# Interface mutations in a minibinder against a DUF4242 protein

Target, a DUF4242 domain-containing protein from Alphaproteobacteria: MGEGSEMKHFMCTHSYLSGDAKENVVNELRESTDRDFFEFYQSDKARVLQHWAGKDEFFFCHWEAESADDIHELLSKAGADDVIITLANEMQRYITSHNIEDKKLVIPEDE

Starting minibinder, 94 residues: RRERRRERRREQILEKFADLKGQFEKKFPGEDSEEFDDIFELMYEFIENDQYEDLEELKEVVEELAEENPENEKQLQYIAKIMKLLLFAYRQFQ

Structure prediction before any mutation:
């Protein structure tokens, strides 16, 4: 395994810690663009690639990172741990119609 | 095999539990309370024995305790959120 030679993919599930925490985040988001969001949530070892937020309690991010710890470290340094709790789940198969590589699909159970 | 899948699911949820408990300890350092320790021990027991209905009920009890206990409200709310996340992960895991 080489250092930083392979990034992993994670689906992170987030929940706001309180109604006040949610209000604080929403107020900041009202002043933000998608560029602001993705530039803010990145480091040498972790970055957000997609973000999904609906009207329900949980919202989600797709992360690319060397490890789940790198995601947690970035979120902690960004102050996100003051307003959300995060559970990172590694996903072995990631495919997208926006970047078709014409490769055989990974089967997570084979690992 | 169904038993092997159940065991794998349990191991994955226990791993997530350990991660989230560690996050709690980082956020509330020096918060040694027999009550918090007891709640985490019950969470572990319920996950270990596939008692997720009991975990859901524990979450509801902890949410009520948070409303009744201003001194520990933030910690108890955080623990309840941990249980919400674990219950969500359980439902997503096949």
């Amino acid at each position: 395994m080489g250092e930083g030679s392979e990034m992993k993919h994670f689906m992170c599930t987030h929940s706001y810690l309180s109604g006040d925490a949610k209000e604080n985040v929403v107020n900041e988001l009202r002043e933000s663009t998608d560029r602001d969001f993705f530039e803010f949530y990145q480091s040498d070892k972790a970055r957000v690639l997609q973000h999904w937020a609906g009207k329900d309690e949980f919202f989600f991010c797709h992360w690319e990172a060397e490890s789940a710890d790198d995601i947690h470290e970035l979120l902690s340094k960004a102050g996100a741990d003051d307003v959300i709790i995060t559970l990172a789940n590694e996903m072995q198969r990631y495919i997208t119609s926006h970047n078709i590589e014409d490769k055989k699909l990974v089967i997570p159970e084979d690992e | 095999r169904r038993e092997r899948r159940r065991e794998r699911r349990r191991e994955q949820i226990l791993e997530k539990f350990a991660d989230l408990k560690g996050q709690f300890e980082k956020k509330f350092p020096g918060e040694d309370s027999e009550e918090f320790d007891d709640i985490f021990e019950l969470m572990y027991e319920f996950i270990e024995n596939d008692q997720y209905e009991d975990l859901e009920e524990l979450k509801e009890v902890v949410e009520e305790l948070a409303e009744e206990n201003p001194e520990n409200e933030k910690q108890l709310q955080y623990i309840a959120k941990i249980m919400k996340l674990l219950l969500f992960a359980y439902r997503q895991f096949q």

The target site spans strands bearing M11, T13, S15, F58, F60 and I85 to N89, together with loop residues L17 and E57 and helical H72 and D81. From binder helix 1, L20 rests on target I85 and L87, while K16, Q23 and K27 form hydrogen bonds. Binder helix 4 supplies packing through Y78, L85 and F88 and salt bridges through K81 and K84.

All structures and binding outcomes here come from computation, not experiment. Each round mutates the reference, the best design so far.

## Helix 4 and its flanks

In round 1, I82Q+L85Q makes the modelled interaction far weaker. Binder L85 sits among target T13, F58, I85 and L87, whereas I82 only grazes target I85. The variant cannot be placed reliably. Burying an amide in this mostly nonpolar patch is a plausible cause, although I82Q could also disturb the binder's fold.

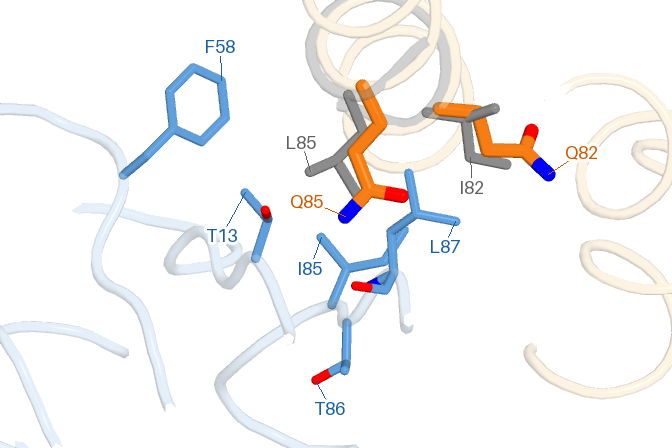
I82Q+L85Q laid onto the reference pose near target T13, F58, I85 and L87, with old side chains gray, new ones orange and target residues blue. Here and below, any dashes link polar atoms that lie close in one sampled model; the text goes by what most predictions agree on, which may be fewer bonds.

Round 2, K81L+K84E, is less likely to bind, by the model. Both lysines pair with target E57, and K81 also hydrogen-bonds to target S15 and the Y16 backbone. L81 instead leans on target L17 and I85, E84 finds no lasting partner, and binder L85 and F88 lose some packing. The acidic E57 probably favors positive neighbors.

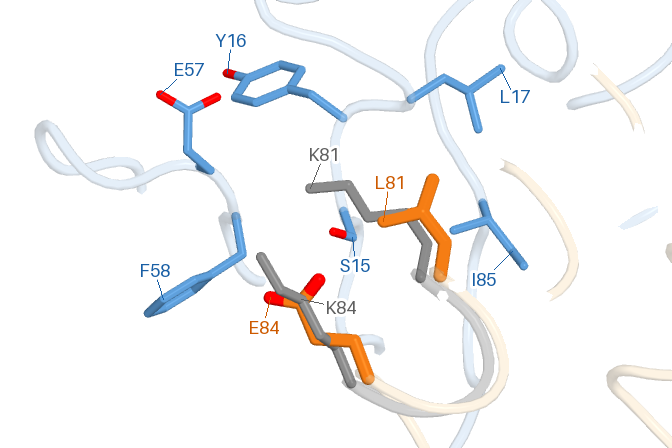
K81L+K84E beside target S15, Y16, L17, E57 and I85.

With Y78E+L85F+F88Y in round 3, the modelled interaction weakens sharply, and no dependable pose emerges. In the reference, Y78 covers target L17 and I85, and F88 covers target T13, F58 and F60. Charge at 78, bulk at 85 or a hydroxyl at 88 could each spoil the nonpolar fit.

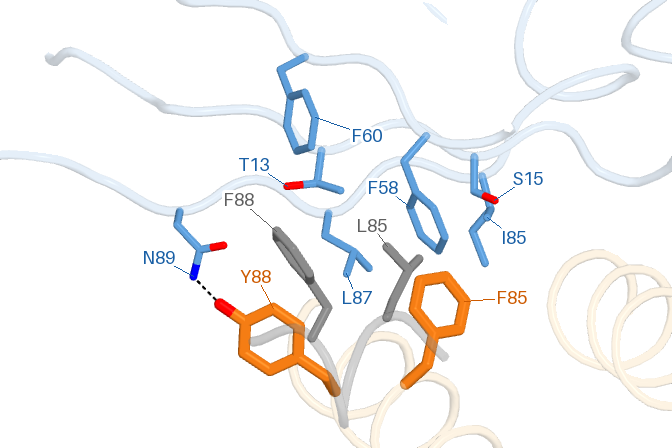
L85F+F88Y among target T13, F58, F60, I85 and L87.

Q23R+K81H, in round 4, lowers the predicted likelihood of binding. Binder position 23 trades a hydrogen bond to the target T86 backbone for a salt bridge with D69 and contact with H72. H81 touches target L17 and I85 and bonds to the L17 backbone, but loses the lysine's links to S15, Y16 and E57. The new contacts apparently fail to compensate.

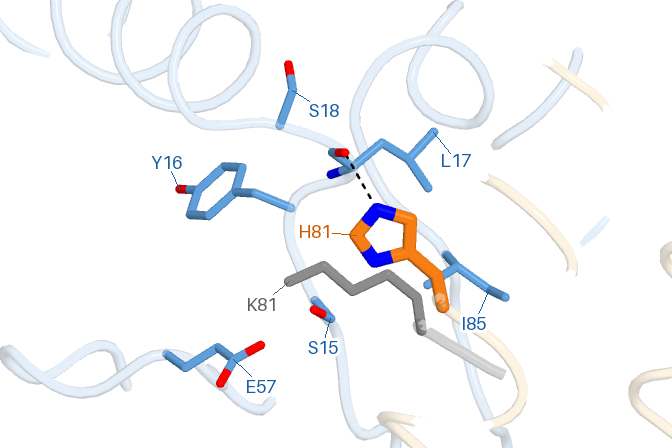
K81H near target S15, Y16, L17, E57 and I85.

Round 5 introduces L20V+F88H, and the modelled interaction gets weaker. The shorter V20 leaves target I85 and scarcely reaches L87, while H88 keeps target F58 and F60 but loses T13. Reduced nonpolar coverage at either position could be responsible.

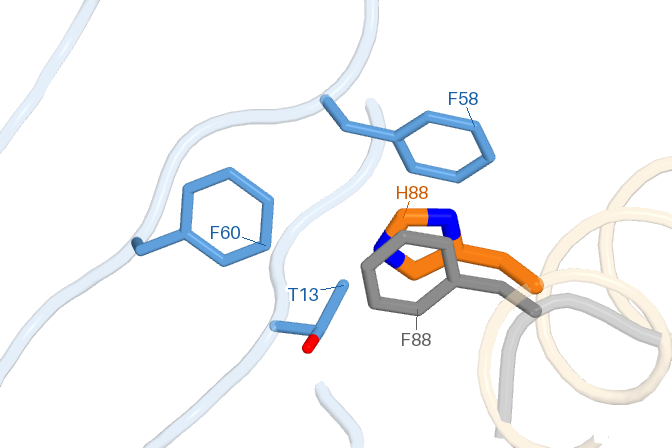
F88H opposite target T13, F58 and F60.

In round 6, R2E+F88I also weakens the modelled interaction. Binder position 2 has no persistent target contact in either form. I88 retains only target F58, and binder K81, K84 and L85 each lose contact as well, suggesting that the β-branched side chain shifts how helix 4 sits.

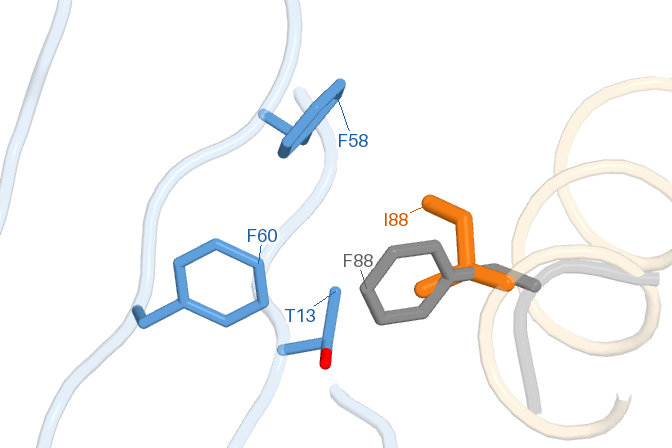
F88I with target T13, F58 and F60.

The model finds round 7, Q23D+K27M+K81Y, far less likely to bind and offers no reliable pose. Binder Q23 and K27 normally bond to the backbone of target T86 and D81, respectively. Replacing them along with K81 alters polar anchors on both helices, so the loss cannot be assigned to one mutation.

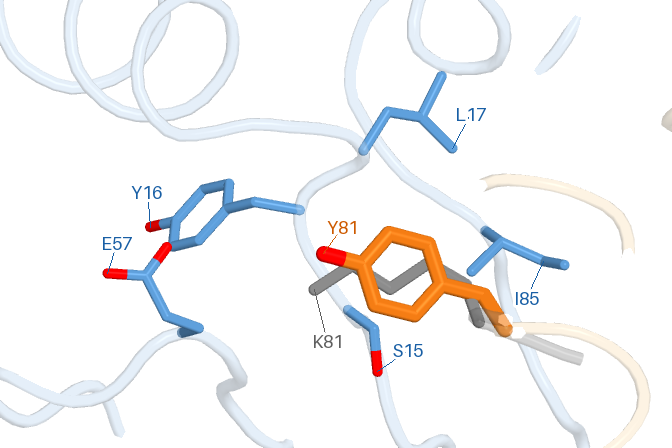
K81Y near target S15, Y16, L17 and E57.

K16N+L85M+F88L strengthens the modelled interaction in round 8 and becomes the reference. N16 stays on target L87 without the lysine's hydrogen bond to N89. M85 keeps target T13, I85 and L87, gives up F58 and adds S15 and T86, while L88 holds target F58 and F60 but not T13. Flexible methionine may follow the strand surface more closely, although its contribution is not isolated.

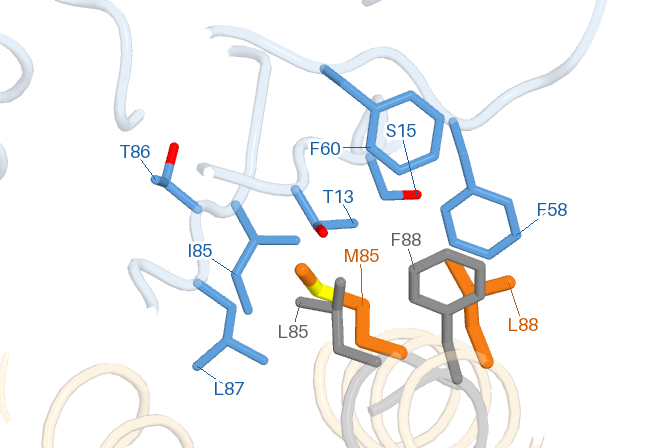
L85M+F88L against target T13, S15, F58, F60 and I85 to L87.

## The strand surface and the H72 edge

Round 9, L20Q+Q23M, gives a much weaker modelled interaction. Q20 keeps target L87 and bonds to the T86 backbone but loses I85, while M23 exchanges its own predecessor's T86 bond for packing on target H72. Elsewhere, binder Q12 reaches target N89, K27 pairs with target D82, and binder D19 approaches the like-charged target D69. That repulsion and the missing leucine may outweigh the gains.

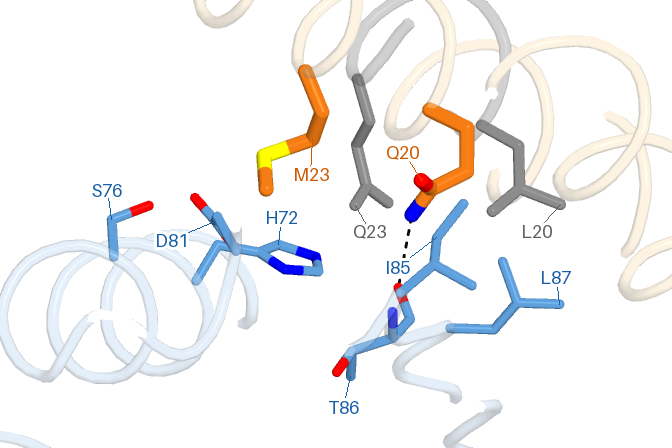
L20Q+Q23M near target H72, I85, T86 and L87.

After K84Y+M85F+L88P in round 10, predicted binding is far less likely. Y84 replaces the salt bridge to target E57 with contact on F58, and F85 spreads onto target H14 and F58. Binder K81 regains its bond to target S15, but P88 loses F58 and F60. Proline lacks a backbone NH and probably distorts helix 4.

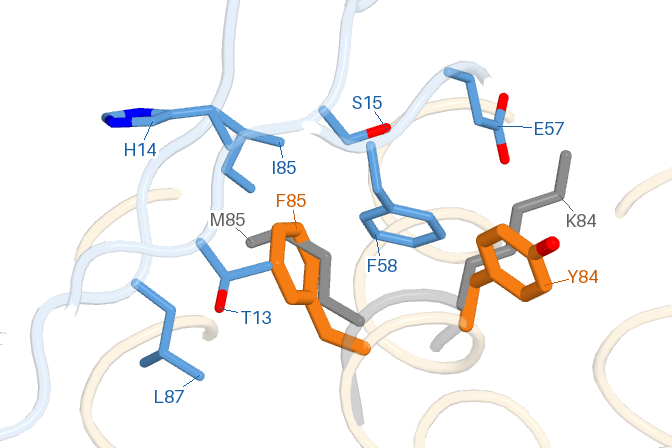
K84Y+M85F with target T13, H14, E57, F58 and L87.

In round 11, D19Q+K74E is more likely to bind, by the model, and both mutations carry forward. Where D19 contacts only target L87, Q19 also packs against H72 and A88, hydrogen-bonding to H72 and the A88 backbone. Binder Q23 gains target H72, while M85 slips from target S15. Since position 74 has no stable target contact before or after, the longer, neutral Q19 is the likelier contributor.

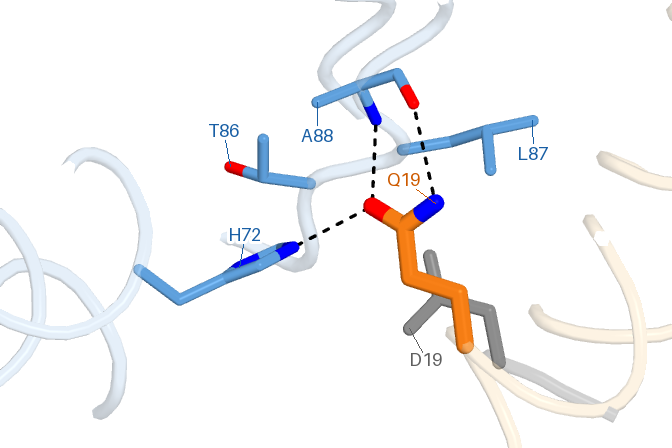
D19Q beside target H72, T86, L87 and A88.

N16R+L88M greatly weakens the modelled interaction in round 12. R16 keeps target L87 and bonds to N89, while binder Q12 loses its own bond to that residue. M88 adds target T13 to the F58 contact. These modest changes do not explain so large a drop.

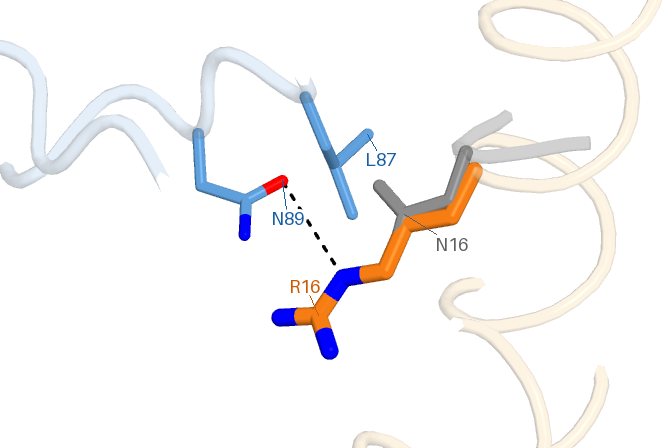
N16R next to target L87 and N89.

Round 13, Q23T+K84Y, leaves the modelled interaction about the same, and the reference stands. T23 only brushes target H72, I85 and T86. Y84 loses the salt bridge and lightly touches target S15, E57 and F58, while binder K81 gains contact with target I85. The K84 salt bridge thus appears dispensable here, which points toward the other mutations in rounds 2 and 10, though glutamate at 84 may carry its own cost.

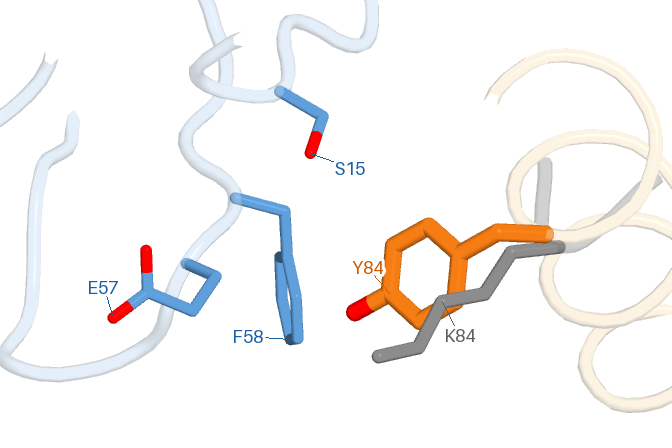
K84Y near target S15, E57 and F58.

With Q23L+D32E in round 14, the modelled interaction gets stronger, and this variant becomes the reference. L23 lies against target H72, as Q23 does, and binder loop position 32 has no steady partner on the target either way. Leucine may offer the histidine ring a better nonpolar surface, but the unchanged contacts leave the cause open.

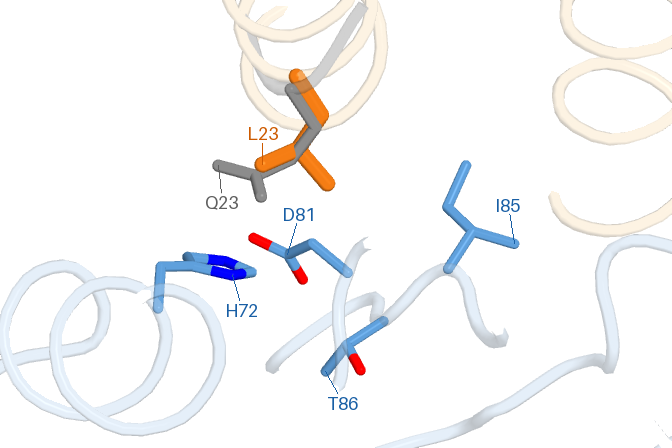
Q23L with target H72, D81, I85 and T86.

## The nonpolar center and the periphery

L20H+L88P makes round 15 far less likely to bind, by the model, which cannot settle on a pose. The replaced leucines cover target I85 and L87 from position 20 and target F58 from position 88. A polar ring at the former and a helix breaker at the latter could each be damaging.

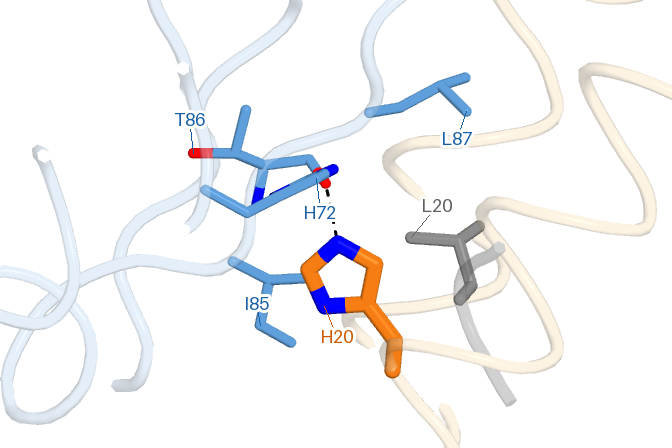
L20H near target H72, I85, T86 and L87.

In round 16, Q19W+M85Y+Q92S yields a far weaker modelled interaction, again without a trustworthy pose. Tryptophan removes the amide that bonds to target H72 and A88, and tyrosine may be too bulky for methionine's place among target T13 and I85 to L87. Binder Q92 only skims target M11 and F60, so its replacement probably matters less.

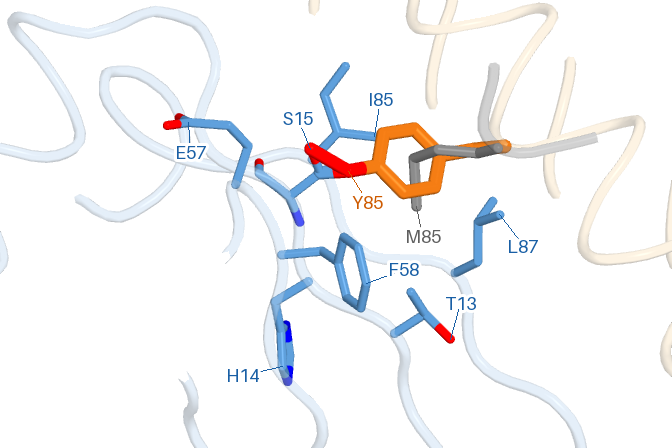
M85Y among target T13, S15, F58, I85 and L87.

Round 17, R1H+A18F+D38R, is about as likely to bind as the reference, by the model, and is not kept. None of these binder positions makes sustained contact with the target before or after mutation, consistent with the neutral result.

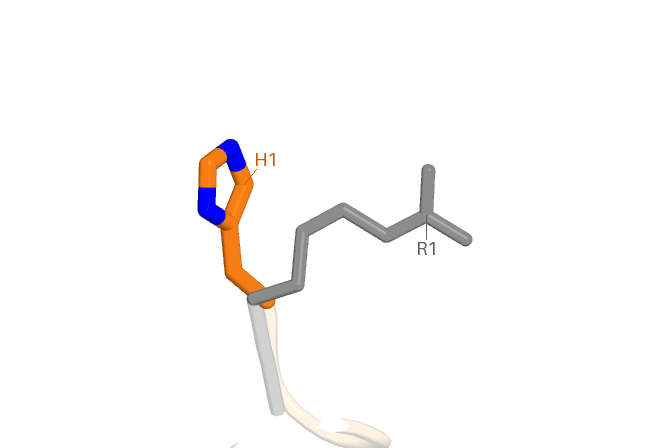
R1H, with no target residue near enough to be drawn.

## The complete interface

The best design is that of round 14, carrying K16N+D19Q+Q23L+D32E+K74E+L85M+F88L. By the model it is far more likely to bind than the starting design, and its interface is confidently predicted.

Final sequence: RRERRRERRREQILENFAQLKGLFEKKFPGEESEEFDDIFELMYEFIENDQYEDLEELKEVVEELAEENPENEEQLQYIAKIMKMLLLAYRQFQ

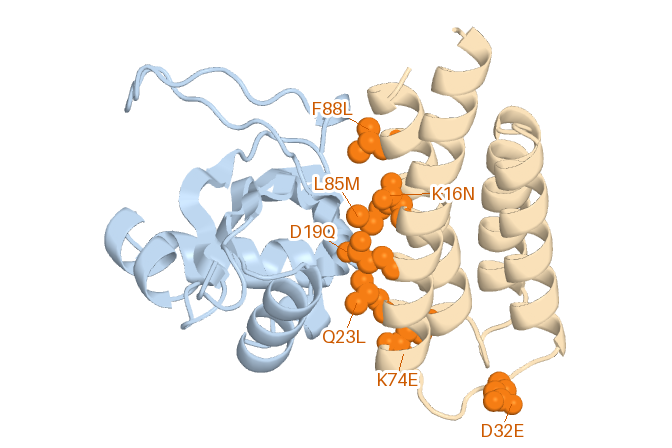
The final complex, with the target pale blue, the binder pale orange and side chains that differ from the start as orange spheres.

The predictions favor a nonpolar center of moderate size: binder L20 and M85 over target I85 and L87, L88 on target F58, Y78 on target L17 and I85, and L23 against target H72. Around it they favor polar anchors, notably binder Q19 at target H72 and A88, and K81 at target S15, Y16 and E57, with Q12 and K27 bonding to target N89 and the D81 backbone. Binder position 84 appears more tolerant, as do positions 1, 18 and 38.

Because mutations come in combination, individual liabilities are inferred. The predictions disfavor designs with polar or shorter residues at binder position 20, glutamine or aromatic rings at 85, proline, histidine or isoleucine at 88, or any of the tested replacements for lysine at 81.